# Substitutions in a minibinder against an SMI1/KNR4 family protein

The target is an SMI1/KNR4 family protein from Micromonosporaceae, possibly a single domain of it. Its site combines helices, short strands and aspartate-rich loops, which a 71-residue minibinder meets with its opening loop and two helices.

Target sequence: MNQYVERLARMVPPPARLSAPPNWPAVERSLGFALPGDYKDLVDRYGPGRFDDFLAVLAPGHPVPRLDLSRGVAEAADTVRAYASSGEALPAPVDNLTAVALTDNGDTVYWLREPGSAPDRWRVTVNGARDFGEWHLFDGCLAHFLVAVLNREWVVPAFADDFPYPDVAPTFTPYGY

Starting binder: MRRSKFEALEALAEVADAEPDGRVPPPVMFKALSAYFNVSAFFPEAISDDLVEKAERLRRVYEELGGSLSR

Folding the sequences together gives this model.
Amino acid sequence: MNQYVERLARMVPPPARLSAPPNWPAVERSLGFALPGDYKDLVDRYGPGRFDDFLAVLAPGHPVPRLDLSRGVAEAADTVRAYASSGEALPAPVDNLTAVALTDNGDTVYWLREPGSAPDRWRVTVNGARDFGEWHLFDGCLAHFLVAVLNREWVVPAFADDFPYPDVAPTFTPYGY
Amino acid sequence: MRRSKFEALEALAEVADAEPDGRVPPPVMFKALSAYFNVSAFFPEAISDDLVEKAERLRRVYEELGGSLSR
């Protein structure tokens, strides 16, 4: 189990009941690339849902199309291509920016898939719904990013100023239960 | 309920109101519309008739400029 997923689970209790974990080899074959171990552990432990009623991690087979990993990745890539076509600077080529989470306000969290980097070393960057050519890099994996944001150790300028909720422990709300 | 979850709706309204002045670049229109449709899919009860009208007007302008919201 990834160390940050373990820490996240202590901070934000996962659901008591989960559906079967994804068939990760099949998911990876369909995507055409391997996924980070922290992401797989995160999805296995929590399933589809929202952190603190705001941030949803994309999951394989999610019933909401924009939150389904395969479809959400493709839709976000089209969005980033539109930004590039408009002449906006990107922090990396479109193919190296892979969406992994969305906020209720339309902010998008991406893996930065740097050439030559193994999936476990991919860092995370955020483009806010109202950002123009600004990308907020976090120097760590997705699970580390979630711990840092939910513990208020790192502030994403693009995120809502009341996320995470002040003065209460963050929660996870499963989708469909 | 989180007050800030309506920021995408407020941003759409602001962008739509500013668009007739000719100061809204297409990527700004795209981001506002994309965030609006995402919120409206999850929280349709938060969408006023006025906001629907603004979103449809902005969408038409964006598409007239050669933009696309669907693939």
């Amino acid at each position: 189990m990834n160390q940050y997923v373990e820490r996240l689970a202590r901070m934000v209790p996962p659901p008591a009941r989960l559906s079967a974990p994804p068939n990760w080899p099949a998911v990876e074959r369909s995507l055409g690339f391997a996924l980070p171990g922290d992401y797989k552990d995160l999805v296995d432990r929590y399933g589809p849902g929202r952190f603190d009623d705001f941030l949803a991690v994309l999951a394989p087979g999610h019933p909401v199309p924009r939150l389904d990993l395969s479809r959400g990745v493709a839709e976000a890539a089209d969005t980033v291509r539109a930004y590039a076509s408009s002449g906006e600077a990107l922090p990396a080529p479109v193919d190296n920016l892979t969406a992994v989470a969305l906020t209720d306000n339309g902010d998008t969290v991406y893996w930065l898939r740097e050439p030559g980097s193994a999936p476990d070393r991919w860092r995370v960057t955020v483009n806010g719904a109202r950002d123009f050519g600004e990308w907020h890099l976090f120097d760590g994996c997705l699970a580390h990013f979630l711990v840092a944001v939910l513990n208020r150790e790192w502030v994403v300028p693009a995120f809502a100023d009341d996320f995470p909720y002040p003065d209460v422990a963050p929660t996870f709300t499963p989708y469909g239960y | 309920m989180r007050r800030s979850k309506f920021e995408a709706l407020e941003a759409l309204a602001e962008v739509a109101d500013a668009e007739p002045d000719g100061r809204v670049p297409p990527p700004v229109m795209f981001k506002a519309l994309s965030a609006y449709f995402n919120v409206s899919a999850f929280f349709p009860e938060a969408i006023s008739d006025d906001l629907v009208e603004k979103a449809e007007r902005l969408r038409r302008v964006y598409e007239e400029l050669g933009g696309s919201l669907s693939r």

Every structure and outcome here is computed, and none has been tested experimentally. Each step makes substitutions in the running best binder, initially the starting design.

## Step 1: Leucine in place of Phe30, tyrosine in place of Ser34

Were the binder to carry these substitutions, how would it fare?

Prediction: Likely better than the starting design.

Phe30 lies against the target's Thr79 and Tyr83, while Ser34 only grazes the target. Afterwards, Tyr34 covers those two residues and Leu30 meets the target's Ala82 and Tyr83. Together they may cover this helix more fully, and both carry forward.

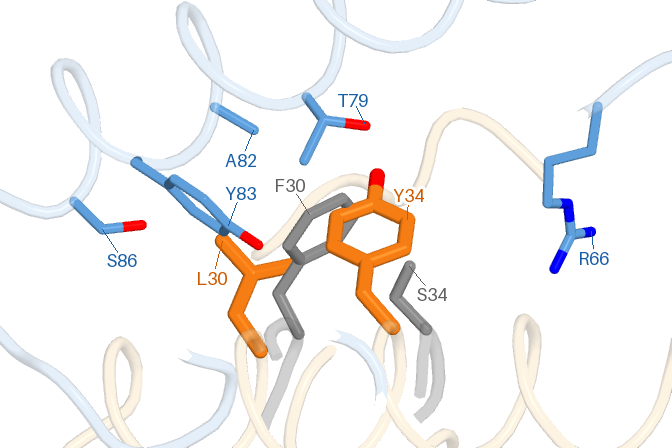
Leu30 and Tyr34 near the target's Thr79, Ala82 and Tyr83, with old side chains gray, new ones orange and target residues blue. Dashes in these pictures mark polar contacts in a single prediction; the text counts only contacts that most of the models share.

## Step 2: Aspartate in place of Lys31, isoleucine in place of Val39

Where does this variant stand relative to the running best?

Prediction: Far behind, so neither substitution stays.

Lys31 forms a salt bridge with the target's Glu88 and hydrogen bonds to its Asn127 and Asp131 backbone, while Val39 touches the target's Asn105. The variant cannot be placed reliably. A short, negative side chain plausibly suits lysine's acidic surroundings poorly, though the substitutions are not tested separately.

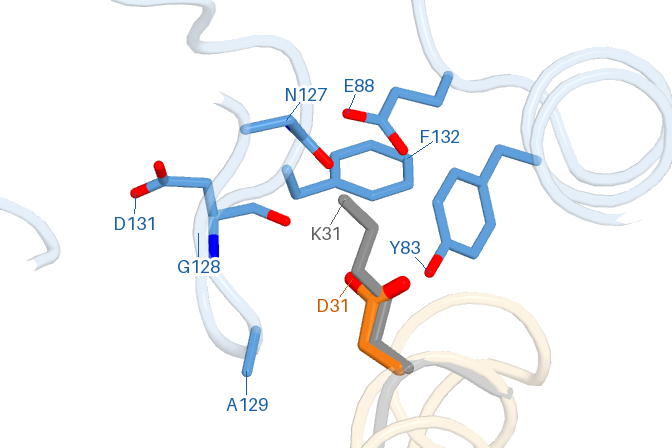
Asp31, overlaid on the earlier pose, near the target's Glu88, Asn127 and Asp131.

## Step 3: Isoleucine in place of Arg3, tyrosine in place of Phe42

Is it true that this pair would leave binding unaffected?

Prediction: Yes, essentially, and the running best stands.

Position 3 only brushes the target's Asp162 either way. Tyr42 keeps the target's Leu67 and trades its Val64 for Arg50, while the binder's Ser4 and Ala8 lose some packing.

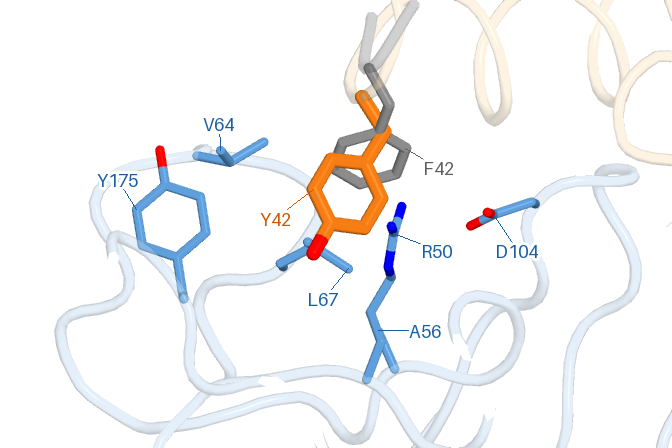
Tyr42 with the target's Arg50, Val64 and Leu67.

## Step 4: Histidine in place of Arg3, phenylalanine in place of Asn38

Do these substitutions weaken the interaction?

Prediction: No, it is essentially unaffected. Neither is kept.

His3 makes a backbone hydrogen bond to the target's Asp162. Phe38 exchanges asparagine's hydrogen bond to the target's Arg66 for packing against Arg66, Leu102, Asp104 and Gly106, perhaps an even trade.

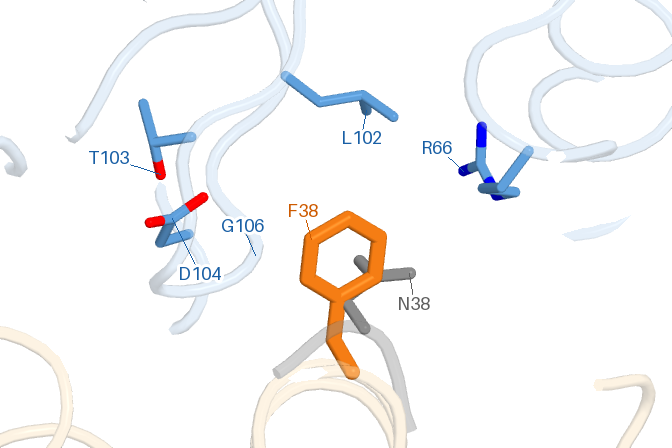
Phe38 among the target's Arg66, Leu102, Asp104 and Gly106.

## Step 5: Glutamine in place of Arg3, tyrosine in place of Phe43

Would this variant be a stronger or a weaker candidate?

Prediction: Neither; it seems equivalent and is set aside.

Gln3 remains as marginal as arginine. Tyr43 keeps the ring's contact with the target's Asp104 and adds a hydrogen bond, which may merely replace one to water.

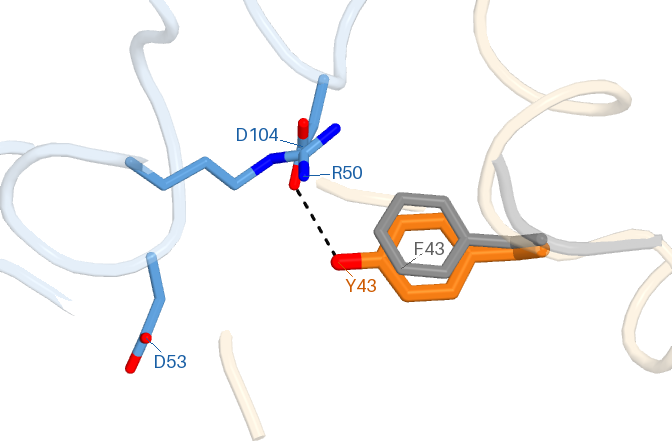
Tyr43 near the target's Arg50, Asp53 and Asp104.

## Step 6: Valine in place of Pro27, aspartate in place of Val39

Would this pair be expected to raise or lower binding?

Prediction: Lower it sharply, most likely. Both are dropped.

Pro27 rests against the target's Ser86 and Phe132, and Val39 against its Asn105. No dependable arrangement emerges for the variant. Burying a charge at position 39 could be costly, but losing the proline may matter too.

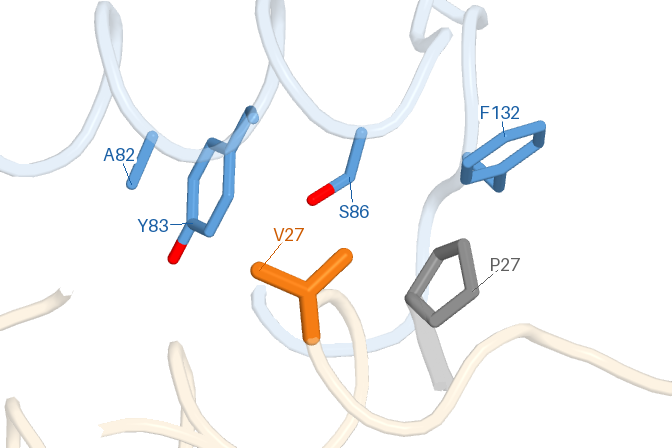
Val27 near the target's Ser86 and Phe132.

## Step 7: Arginine in place of Glu7, tyrosine in place of Phe42

How would a binder carrying these fare?

Prediction: Likely on par with the running best, which stays.

Like glutamate, Arg7 hydrogen bonds to the target's Asn105, now through its backbone. Tyr42 gains a hydrogen bond to the target's Arg50 and packs more broadly, but the binder's Ala8 and Val39 lose contacts with that same Asn105, possibly cancelling the gain.

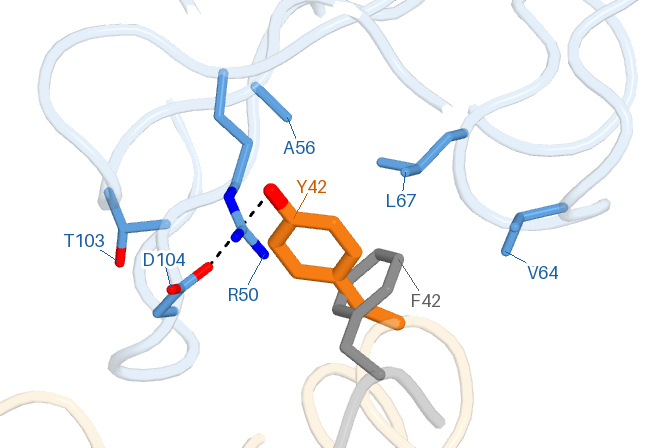
Tyr42 with the target's Arg50, Ala56, Leu67 and Asp104.

## Step 8: Valine in place of Glu7, proline in place of Ala41

Where does this variant stand on binding?

Prediction: Level with the running best, so it is not adopted.

Val7 packs against the target's Asn105 instead of hydrogen bonding to it, and its backbone bonds to the target's Arg130. Position 41 goes from skimming the target's Arg66 to no lasting contact, so there is probably little to lose.

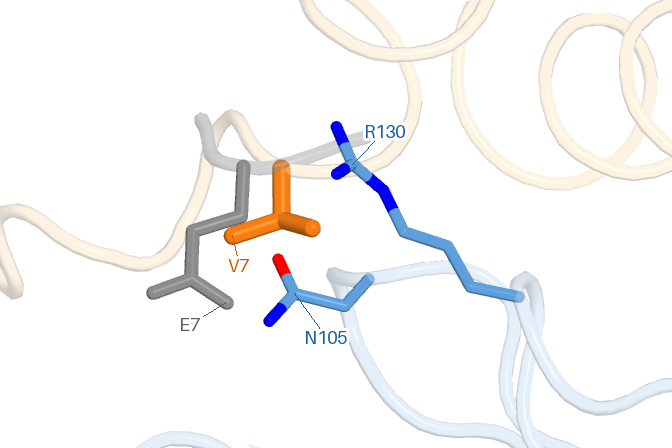
Val7 with the target's Asn105 and Arg130.

## Step 9: Tryptophan in place of Lys31, arginine in place of Val39

Is it true that binding would be unaffected?

Prediction: No, it would drop steeply. The running best remains.

The variant's placement is too uncertain to read contacts from. Tryptophan cannot reproduce Lys31's salt bridge to the target's Glu88, and arginine brings bulk and charge where valine meets the target's Asn105. Either could be responsible.

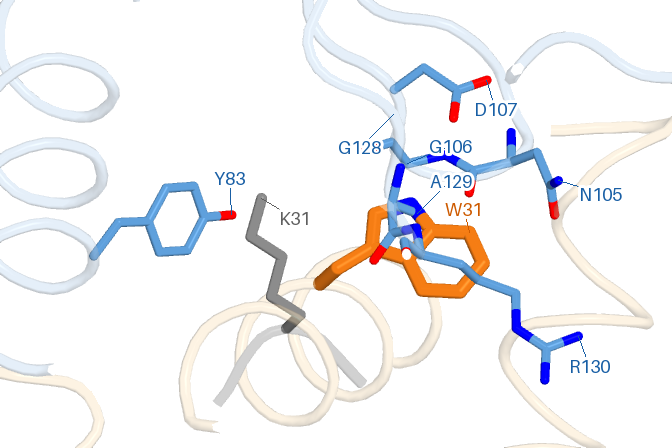
Trp31, overlaid on the earlier pose, near the target's Tyr83, Ala129 and Arg130.

## Step 10: Valine in place of Arg2, methionine in place of Glu7

Does this pair weaken the interaction?

Prediction: No, it is about the same. Neither carries forward.

Arg2 forms salt bridges with the target's Asp52 and Asp162 and lies against its Phe54, Phe163 and Tyr165. Val2 loses all this, but the binder's Arg3 picks up contacts in the same patch, perhaps compensating. Met7, like glutamate, contacts the target's Asn105.

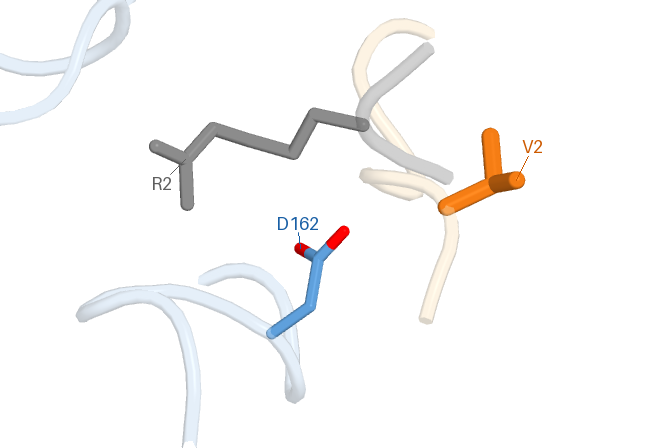
Val2 and the target's Asp162, with the old binder overlaid on the new pose.

## Step 11: Glutamate in place of Arg2, alanine in place of Ser4

Would this be a stronger or a weaker candidate?

Prediction: Neither, it seems, and the running best holds.

Glu2 gives up arginine's network and only grazes the target's Tyr165, while Ala4 loses serine's hydrogen bond to the target's Asp162. The contacts do not explain why this costs so little.

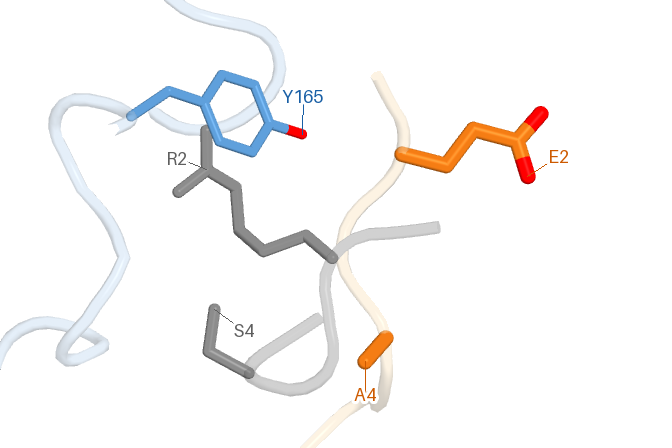
Glu2 and Ala4 with the target's Tyr165, the old binder overlaid on the new pose.

## Step 12: Isoleucine in place of Val39, leucine in place of Phe42

Would these substitutions raise or lower binding?

Prediction: Raise it greatly, most likely. Both carry forward.

Ile39 keeps valine's contact with the target's Asn105. Leu42 stays on the target's Leu67 and swaps its Val64 for Leu102. Elsewhere, the binder's Phe6 backbone bonds to the target's Asn105, and Glu7 gains a salt bridge to the target's Arg130. The two aliphatic side chains may seat the binder better, though neither can take sole credit.

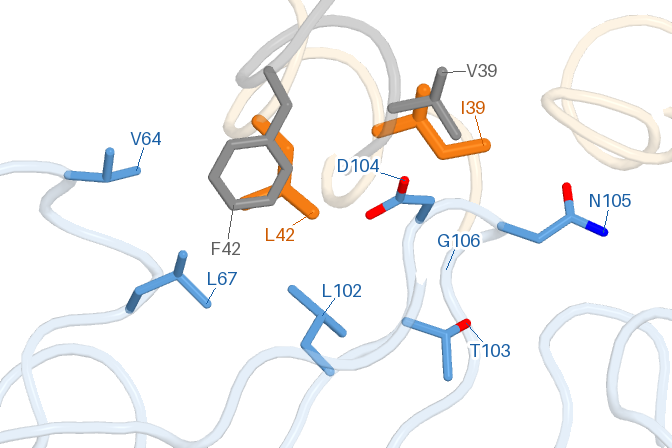
Ile39 and Leu42 with the target's Leu67, Leu102 and Asn105.

## Step 13: Isoleucine in place of Glu7, proline in place of Ser70

Were the binder to carry this pair, how would it fare?

Prediction: Likely worse than the running best, which stays.

Ile7 touches the target's Arg130 without the salt bridge, and Pro70 loses serine's contact with the target's Asp78. Earlier variants tolerate replacing Glu7, so the cost may lie in its newly formed bridge or at position 70.

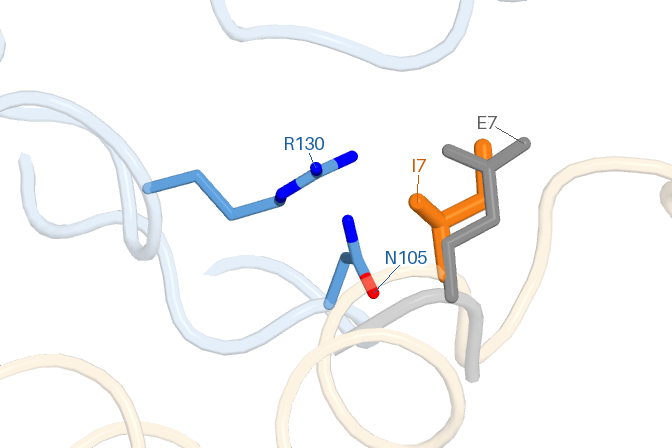
Ile7 beside the target's Asn105 and Arg130.

## Step 14: Serine in place of Tyr34, arginine in place of Asn38

Where does this variant stand relative to the running best?

Prediction: Ahead, and both substitutions are kept.

Ser34 retains only the target's Tyr83 from tyrosine's contacts. Arg38 preserves asparagine's hydrogen bond to the target's Gly106 backbone and bonds to its Tyr83 instead of Arg66. The small serine may leave room for the long arginine.

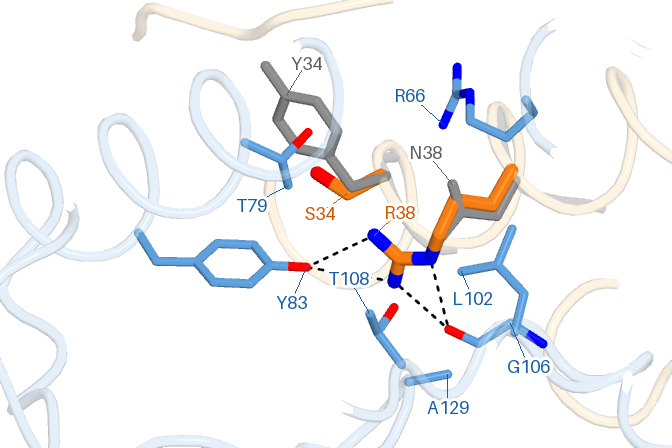
Ser34 and Arg38 with the target's Arg66, Tyr83 and Gly106.

## Step 15: Leucine in place of Arg2, alanine in place of Ile39

Is it true that this pair would leave binding unaffected?

Prediction: No, it would fall a long way. Neither is kept.

Leu2 loses arginine's salt bridges and aromatic neighbors, and Ala39 no longer reaches the target's Asn105 and Gly106. Since earlier variants tolerate losing Arg2, the shrunken position 39 is the likelier cause.

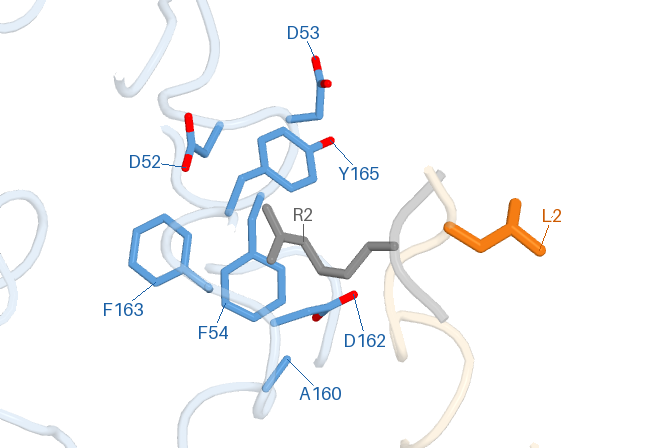
Leu2 near the target's Asp52, Phe54, Asp162 and Tyr165.

## The resulting design

The overall best comes from step 14 and is predicted to be far better than the start. It carries Leu30, Arg38, Ile39 and Leu42, with position 34 back to serine.

Final binder: MRRSKFEALEALAEVADAEPDGRVPPPVMLKALSAYFRISALFPEAISDDLVEKAERLRRVYEELGGSLSR

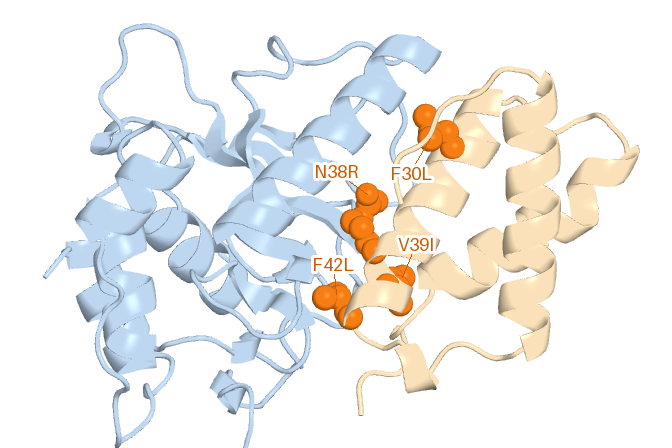
The final complex, with the target pale blue, the binder pale orange and side chains differing from the start as orange spheres.

## What this target wants

Because substitutions come in pairs, preferences at single positions are inferences. The predictions favor an interface carried by the binder's second helix. Mid-sized aliphatic residues suit it: Leu30 against the target's Ala82 and Tyr83, Ile39 against its Asn105 and Gly106, and Leu42 against its Leu67. Long, positive side chains supply polar contacts, with Lys31 reaching the target's Glu88, and Arg38, alongside a small Ser34, reaching the target's Tyr83 and Gly106.

The binder's Glu7 seems worth keeping once it pairs with the target's Arg130. Binder positions 2 to 4 appear more forgiving than their contacts suggest, and tyrosine at 42 or 43 brings no evident gain. The predictions disfavor variants that replace Lys31 with an acidic or bulky aromatic residue, or that make position 39 charged or very small.